Student: The site on this DUF4258 domain-containing protein from Burkholderiaceae features a tryptophan on a helix. How does a nanobody engage it?

Target: MTTNRDWEALIHKIAQGGGRVEFTDHAWKQMDARDISSSMAMDTLRNGRIIRPPQVNDATGETKCRMEHYCAGEEVRVVVAVTGTGANTAVVITAFTTSE

Starting nanobody: EVQLVESGGGLVQAGGSLGLSCSASGLVSSIIFMGWYRQAPGKQREFVARIFRDGETKYADTVKGRFTISRDNAKNTVYLQMNSLKPEDTAVYYCSSGDRYGDPYWGQGTLVTVSS

Backbone model:
Amino acid sequence: MTTNRDWEALIHKIAQGGGRVEFTDHAWKQMDARDISSSMAMDTLRNGRIIRPPQVNDATGETKCRMEHYCAGEEVRVVVAVTGTGANTAVVITAFTTSE
Amino acid sequence: EVQLVESGGGLVQAGGSLGLSCSASGLVSSIIFMGWYRQAPGKQREFVARIFRDGETKYADTVKGRFTISRDNAKNTVYLQMNSLKPEDTAVYYCSSGDRYGDPYWGQGTLVTVSS
Repeated sequence: MTTNRDWEALIHKIAQGGGRVEFTDHAWKQMDARDISSSMAMDTLRNGRIIRPPQVNDATGETKCRMEHYCAGEEVRVVVAVTGTGANTAVVITAFTTSE
Repeated sequence: EVQLVESGGGLVQAGGSLGLSCSASGLVSSIIFMGWYRQAPGKQREFVARIFRDGETKYADTVKGRFTISRDNAKNTVYLQMNSLKPEDTAVYYCSSGDRYGDPYWGQGTLVTVSS
């Protein structure tokens, strides 16, 4: 059984240089609207925690993880997708803060 | 890796118009958006306009209705048409882009001076 810590470790490894992080057009638009820099998003992927259980999509084989990190006075959250525990690419889907 | 080169800056009288262009070269297929920022002397750099590869545009409130961003996808070039220019539009205008890997790119800047 893959735990939150297993997914967290995979995403940390990918973001710290063990793989590749990609951003969707949607992710860029959401980050732009919310004043979240790519640096803040990458910091969240490198150093963040997974608190909520990841969502596995059986139809696509995609697992969506929500990484959370306190950065520059805000709790930054990044939703990132990987295709299994052997993935070397993580795709940023969106990012947001909880300042509301 | 992407290189951005701006052109079209210059001196213009208040109420006038000026067009800027920015050409991208290198790994242009990875670009998700291109746009413009500006920095006036003694001020922080501020957003002006952005165009995403799907054609969606965004503008700073201070330029809406006066500035228009457009893109020629075949030439990997974006344009900023600036109309009804004001002295407060005086700044160095920087072309910017973001790619699918999260890397920001910046041009060297082009000076726009709007005289009263």

Tutor: Numbering each chain sequentially, that is the target's Trp28. The binder's Ile32, Phe33 and Phe52 pack against it, CDR2 pairs with the charged Asp25, Lys29 and Asp32 nearby, and CDR3 reaches the strand from Arg20 to Phe23. All structures and effects here are computed predictions, judged at the interface rather than measured.

Student: What do E56Y and G102Y do to the binder?

Tutor: Predicted affinity is much lower. Tyr56 still rests on the target's Lys29 but cannot form glutamate's salt bridge. Tyr102 packs against the target's Phe23, Ser38 and Met42, giving up glycine's backbone hydrogen bond to Ser38. These gains, and new contacts elsewhere, apparently cannot repay the polar losses.

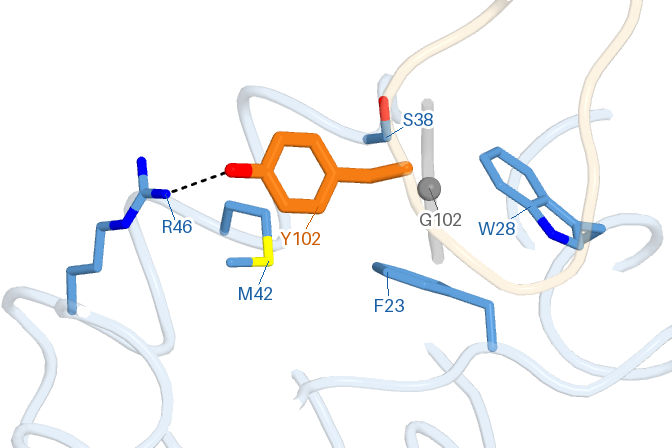
G102Y near the target's Phe23, Ser38 and Met42, with the old side chain gray, the new orange and target residues blue. These views use one predicted model apiece and draw its polar contacts as dashes; only those that persist from model to model count as bonds in the text.

Student: And F33P, E56S and Y101W?

Tutor: That variant is far less likely to bind, by the model, and has no reliable pose, so explanations are inferences. Proline removes an aromatic partner of Trp28, serine drops the charge facing Lys29, and tryptophan enlarges the ring lying on the target's Arg20 and Glu22.

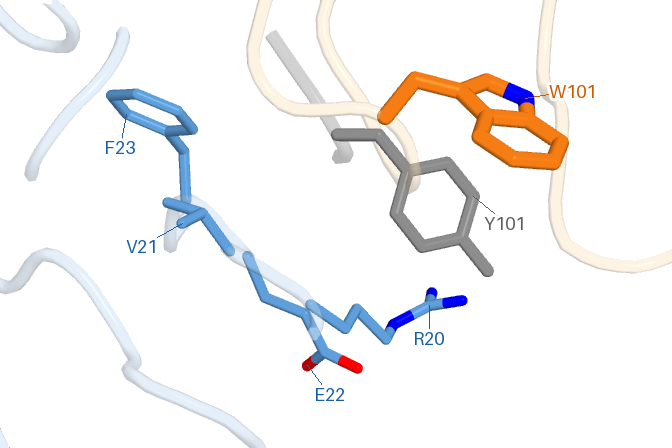
Y101W beside the target strand from Arg20 to Phe23.

Student: What about R53Y, D54Q and E56D in CDR2?

Tutor: They are far inferior by the score, with no dependable placement. The binder's Arg53 pairs with Asp25, and its Asp54 and Glu56 with Lys29. Neutralizing the first two and shortening the third probably undoes that charge matching.

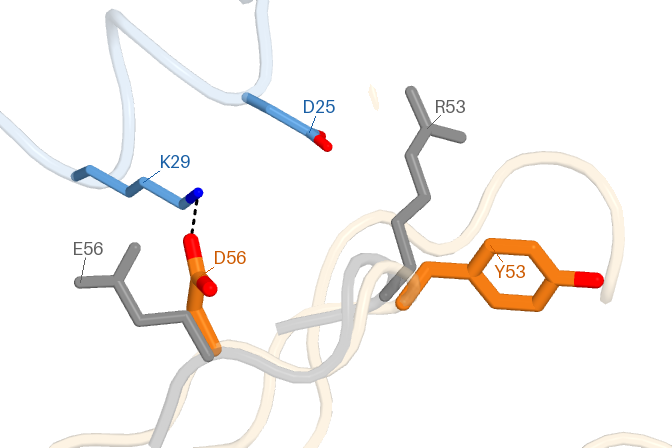
E56D and R53Y with the target's Asp25 and Lys29.

Student: Suppose CDR1 takes I32W and F33I.

Tutor: Predicted affinity falls sharply, and the pose is uncertain. Ile32 fits against Asp25 and Trp28, where tryptophan may be too bulky, while isoleucine at 33 lacks a flat face for Trp28.

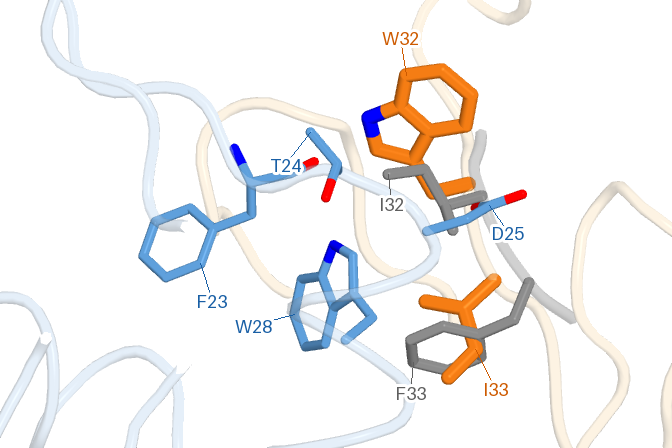
I32W and F33I near the target's Asp25 and Trp28.

Student: How do F33S, F52Y and D54Y fare?

Tutor: By the model, binding is much less likely, and no convincing complex emerges. Ring contact with Trp28 at 33 and the salt bridge from 54 are plausible losses. Tyr52 keeps a ring, and its own effect cannot be separated.

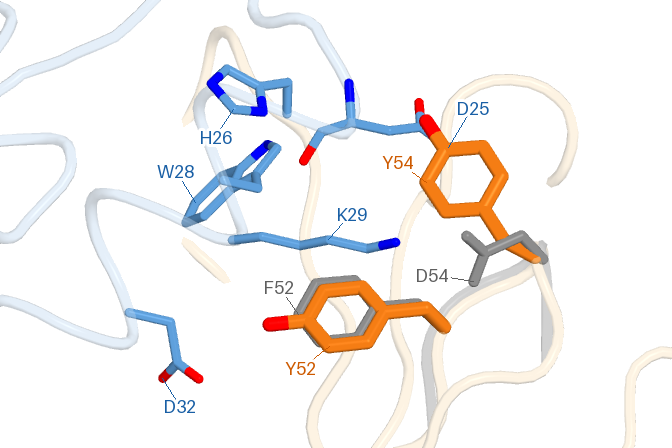
F52Y and D54Y laid onto the parent's pose, near the target's Trp28, Lys29 and Asp32.

Student: Take F33V, D54R and G98Q.

Tutor: The score puts them far below the parent sequence, without a trustworthy pose. Arg54 could repel Lys29, valine offers Trp28 less surface, and glutamine adds bulk where Gly98 only grazes that ring.

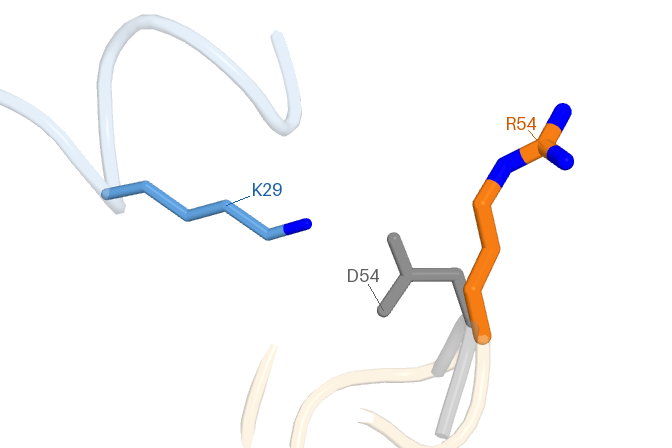
D54R laid onto the parent's pose, with the target's Lys29.

Student: What follows from F52L and Y101D?

Tutor: Much lower predicted affinity and an unresolved pose. Leucine may cover Trp28 and Lys29 less well than phenylalanine, and aspartate replaces the ring on Arg20 and Glu22 with a charge that Glu22 could repel.

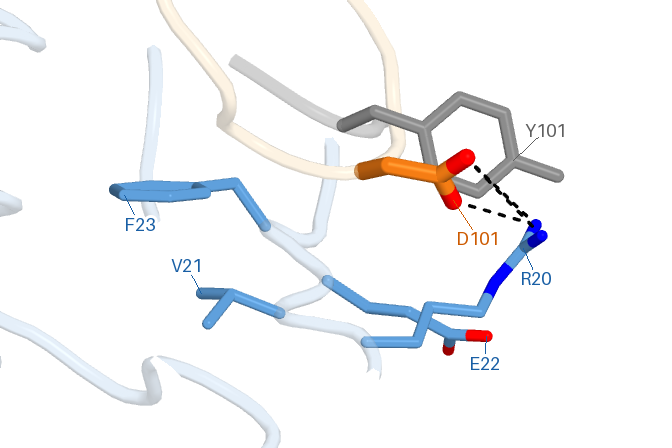
Y101D with the target's Arg20 and Glu22.

Student: And F33Q, R100N and Y101W together?

Tutor: This variant is far inferior by the score and cannot be placed reliably. The binder's Arg100 bonds to Phe23 backbone to backbone, which asparagine could also do, so I suspect the changes at 33 and 101 more.

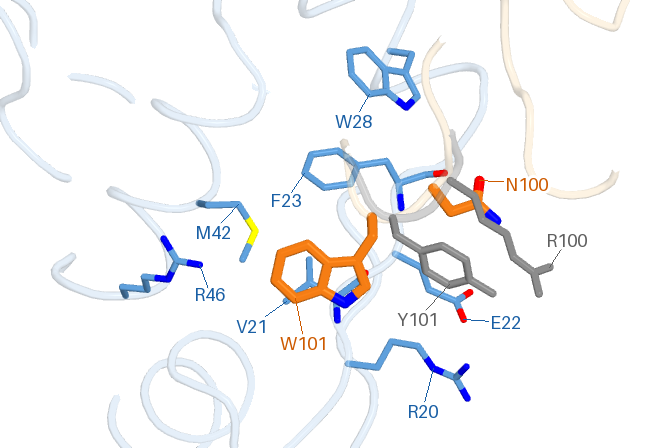
Y101W and R100N laid onto the parent's pose, near the target's Arg20, Glu22 and Phe23.

Student: What happens with R50Y and G102S?

Tutor: Binding becomes far less likely, by the model, with the geometry in doubt. Tyrosine cannot replace Arg50's salt bridge to Asp32, and even serine might disturb the backbone that Gly102 presents to Ser38.

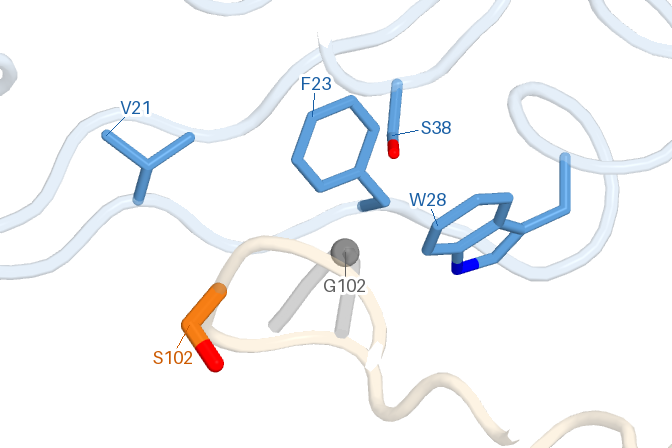
G102S near the target's Phe23, Trp28 and Ser38.

Student: How about I32V, F33N and R50Y?

Tutor: Predicted affinity drops steeply, and no pose is credible. Both CDR1 changes shrink the hydrophobic surface available to Trp28, and Asp32 again loses its partner at 50. Any of these could be responsible.

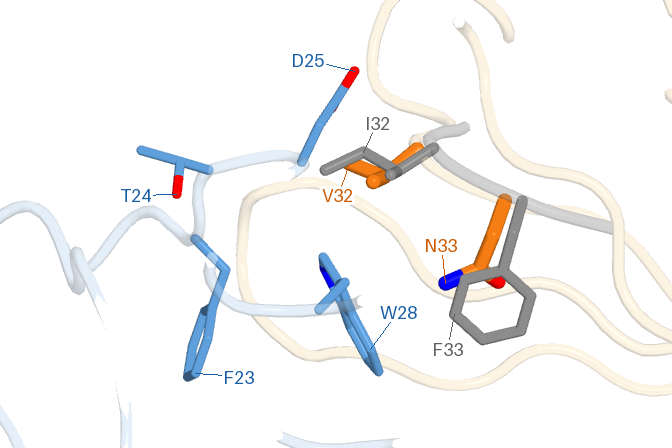
I32V and F33N beside the target's Asp25 and Trp28.

Student: What do K58R and R100K give?

Tutor: Higher predicted affinity, so this becomes the parent sequence. The binder's Lys58 only brushed Asp32, whereas Arg58 packs against it, forms a salt bridge and hydrogen-bonds to Lys29's backbone. Lys100 keeps the backbone bond to Phe23. Arginine's longer reach and broad charged tip seem the likelier cause, though neither change appears alone.

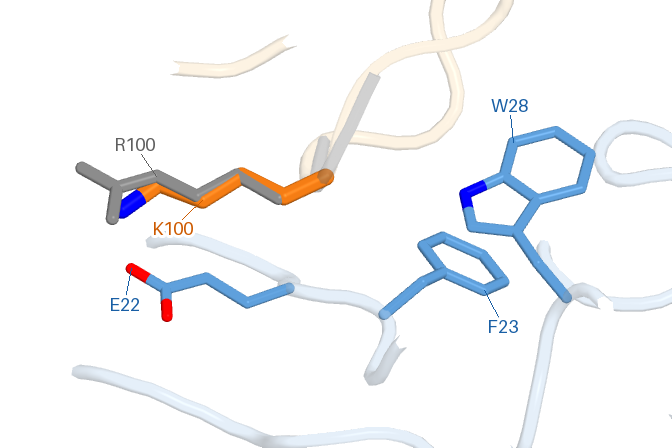
R100K with the target's Glu22, Phe23 and Trp28.

Student: And P104V in CDR3?

Tutor: It is superior by the score and is carried forward. Proline had no consistent target contact, valine just skims Trp28 and Ser38, and the binder's Arg53 stops packing on Asp25. Those contacts hardly explain the gain; perhaps removing proline lets the loop settle differently.

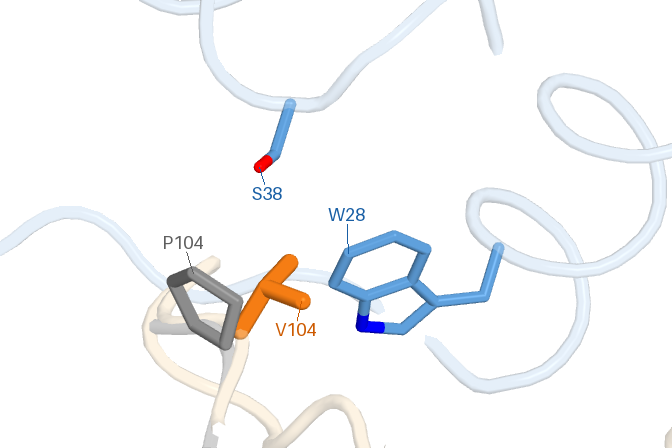
P104V near the target's Trp28 and Ser38.

Student: What of D99M and G102I?

Tutor: The variant is much less likely to bind than the parent sequence, by the model, and its position is undetermined. Asp99 and Gly102 make backbone-mediated hydrogen bonds with Trp28 and Ser38, and larger hydrophobic side chains may distort that arrangement.

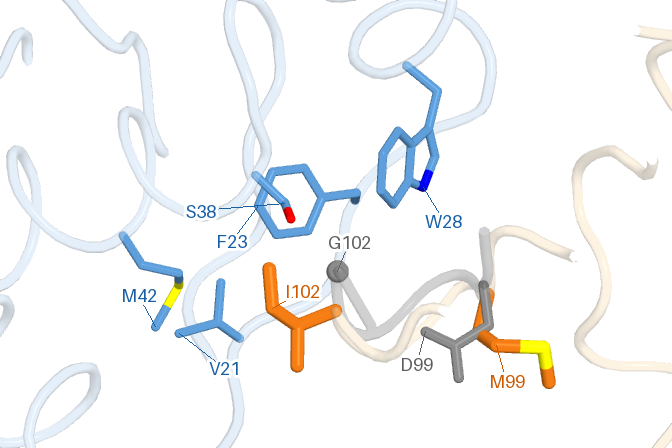
G102I and D99M near the target's Phe23, Trp28 and Ser38.

Student: Consider F33W, F52Y and D103N.

Tutor: Predicted affinity rises, making this the parent sequence. Trp33 offers Trp28 a broader ring. Tyr52 keeps phenylalanine's packing on Trp28, Lys29 and Asp32 and adds a hydrogen bond to Asp32. Asn103 lightly touches Trp28, where aspartate had no lasting contact, while Arg58 lets go of Lys29. The credit is shared, but F52Y also appeared in a poorly scoring variant, so accompanying changes matter.

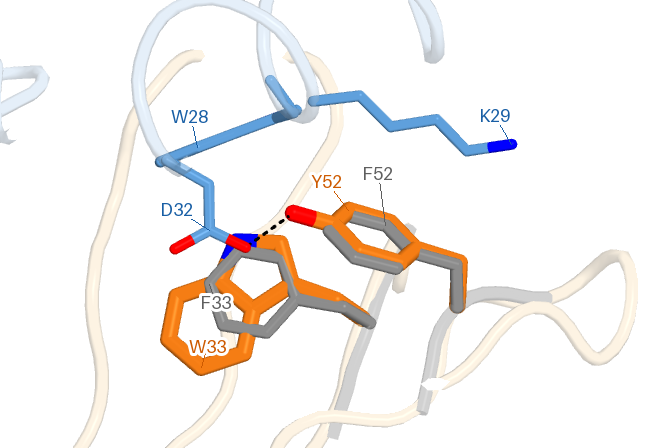
F52Y and F33W with the target's Trp28, Lys29 and Asp32.

Student: How do W33F, E56S and Y101N compare?

Tutor: They are far inferior by the score. Phe33 still packs on Trp28. Ser56 trades packing and a salt bridge with Lys29 for a hydrogen bond, and Asn101 trades packing on Arg20 and Glu22 for hydrogen bonds to Arg20 and Val21's backbone. Small polar groups seem poor substitutes here.

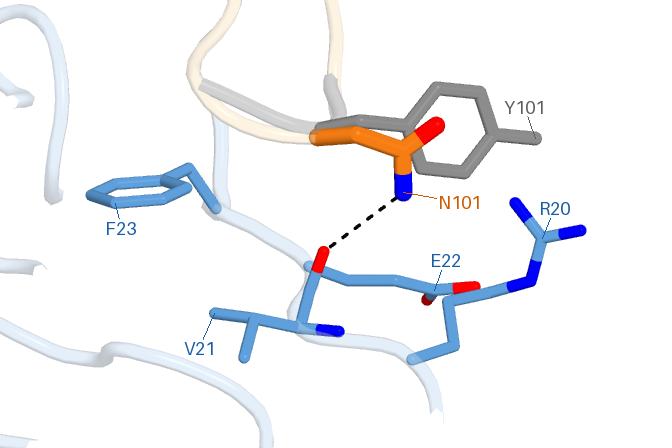
Y101N with the target's Arg20, Val21 and Glu22.

Student: And Y52F, G98W and Y101Q?

Tutor: Predicted affinity is far lower, with no settled pose. Phe52 lacks the hydroxyl for Asp32, Trp98 may crowd Trp28, and Gln101 removes the ring from the target's strand.

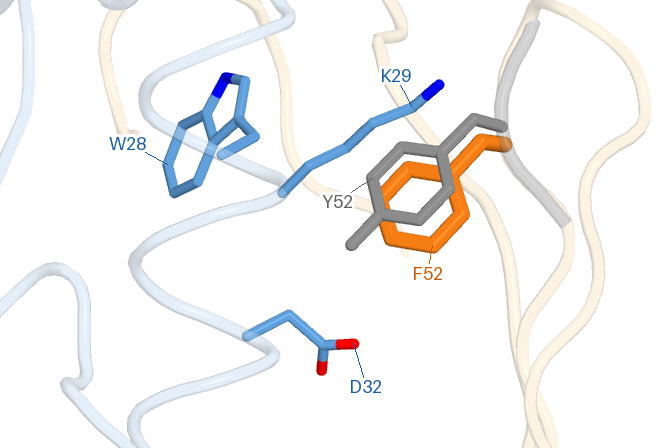
Y52F with the target's Trp28, Lys29 and Asp32.

Student: Which design is best overall?

Tutor: The one carrying F33W, F52Y, K58R, R100K, D103N and P104V. It is far superior to the start by the score, with a confidently predicted interface.

Final nanobody: EVQLVESGGGLVQAGGSLGLSCSASGLVSSIIWMGWYRQAPGKQREFVARIYRDGETRYADTVKGRFTISRDNAKNTVYLQMNSLKPEDTAVYYCSSGDKYGNVYWGQGTLVTVSS

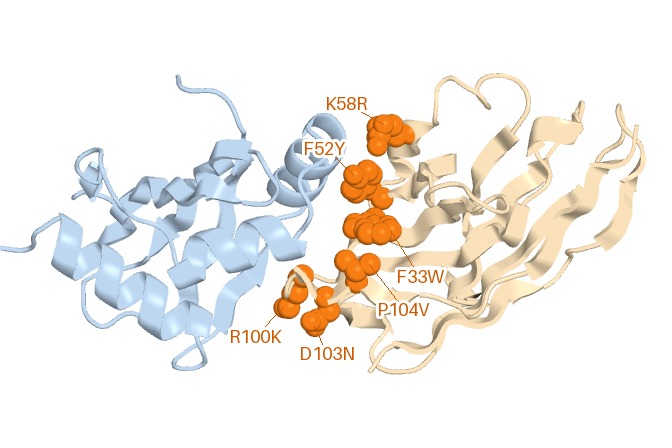
The final complex, target pale blue and binder pale orange, with side chains that differ from the start as orange spheres.

Student: So what does this target want?

Tutor: The predictions favor surrounding its Trp28 with the binder's Ile32 and aromatic rings at 33 and 52, the best design having tryptophan and tyrosine. They favor matched charges along the helix: binder Arg53 for Asp25, Asp54 and Glu56 for Lys29, and Arg50 and Arg58 for Asp32. In CDR3, they favor tyrosine at 101 on Arg20 and Glu22, valine over proline at 104, and preserved backbone hydrogen bonding at 99, 100 and 102. Most changes came in groups, so individual blame is uncertain, but the pattern argues against losing those rings, neutralizing or reversing those charges, or adding side chains at Gly98 and Gly102.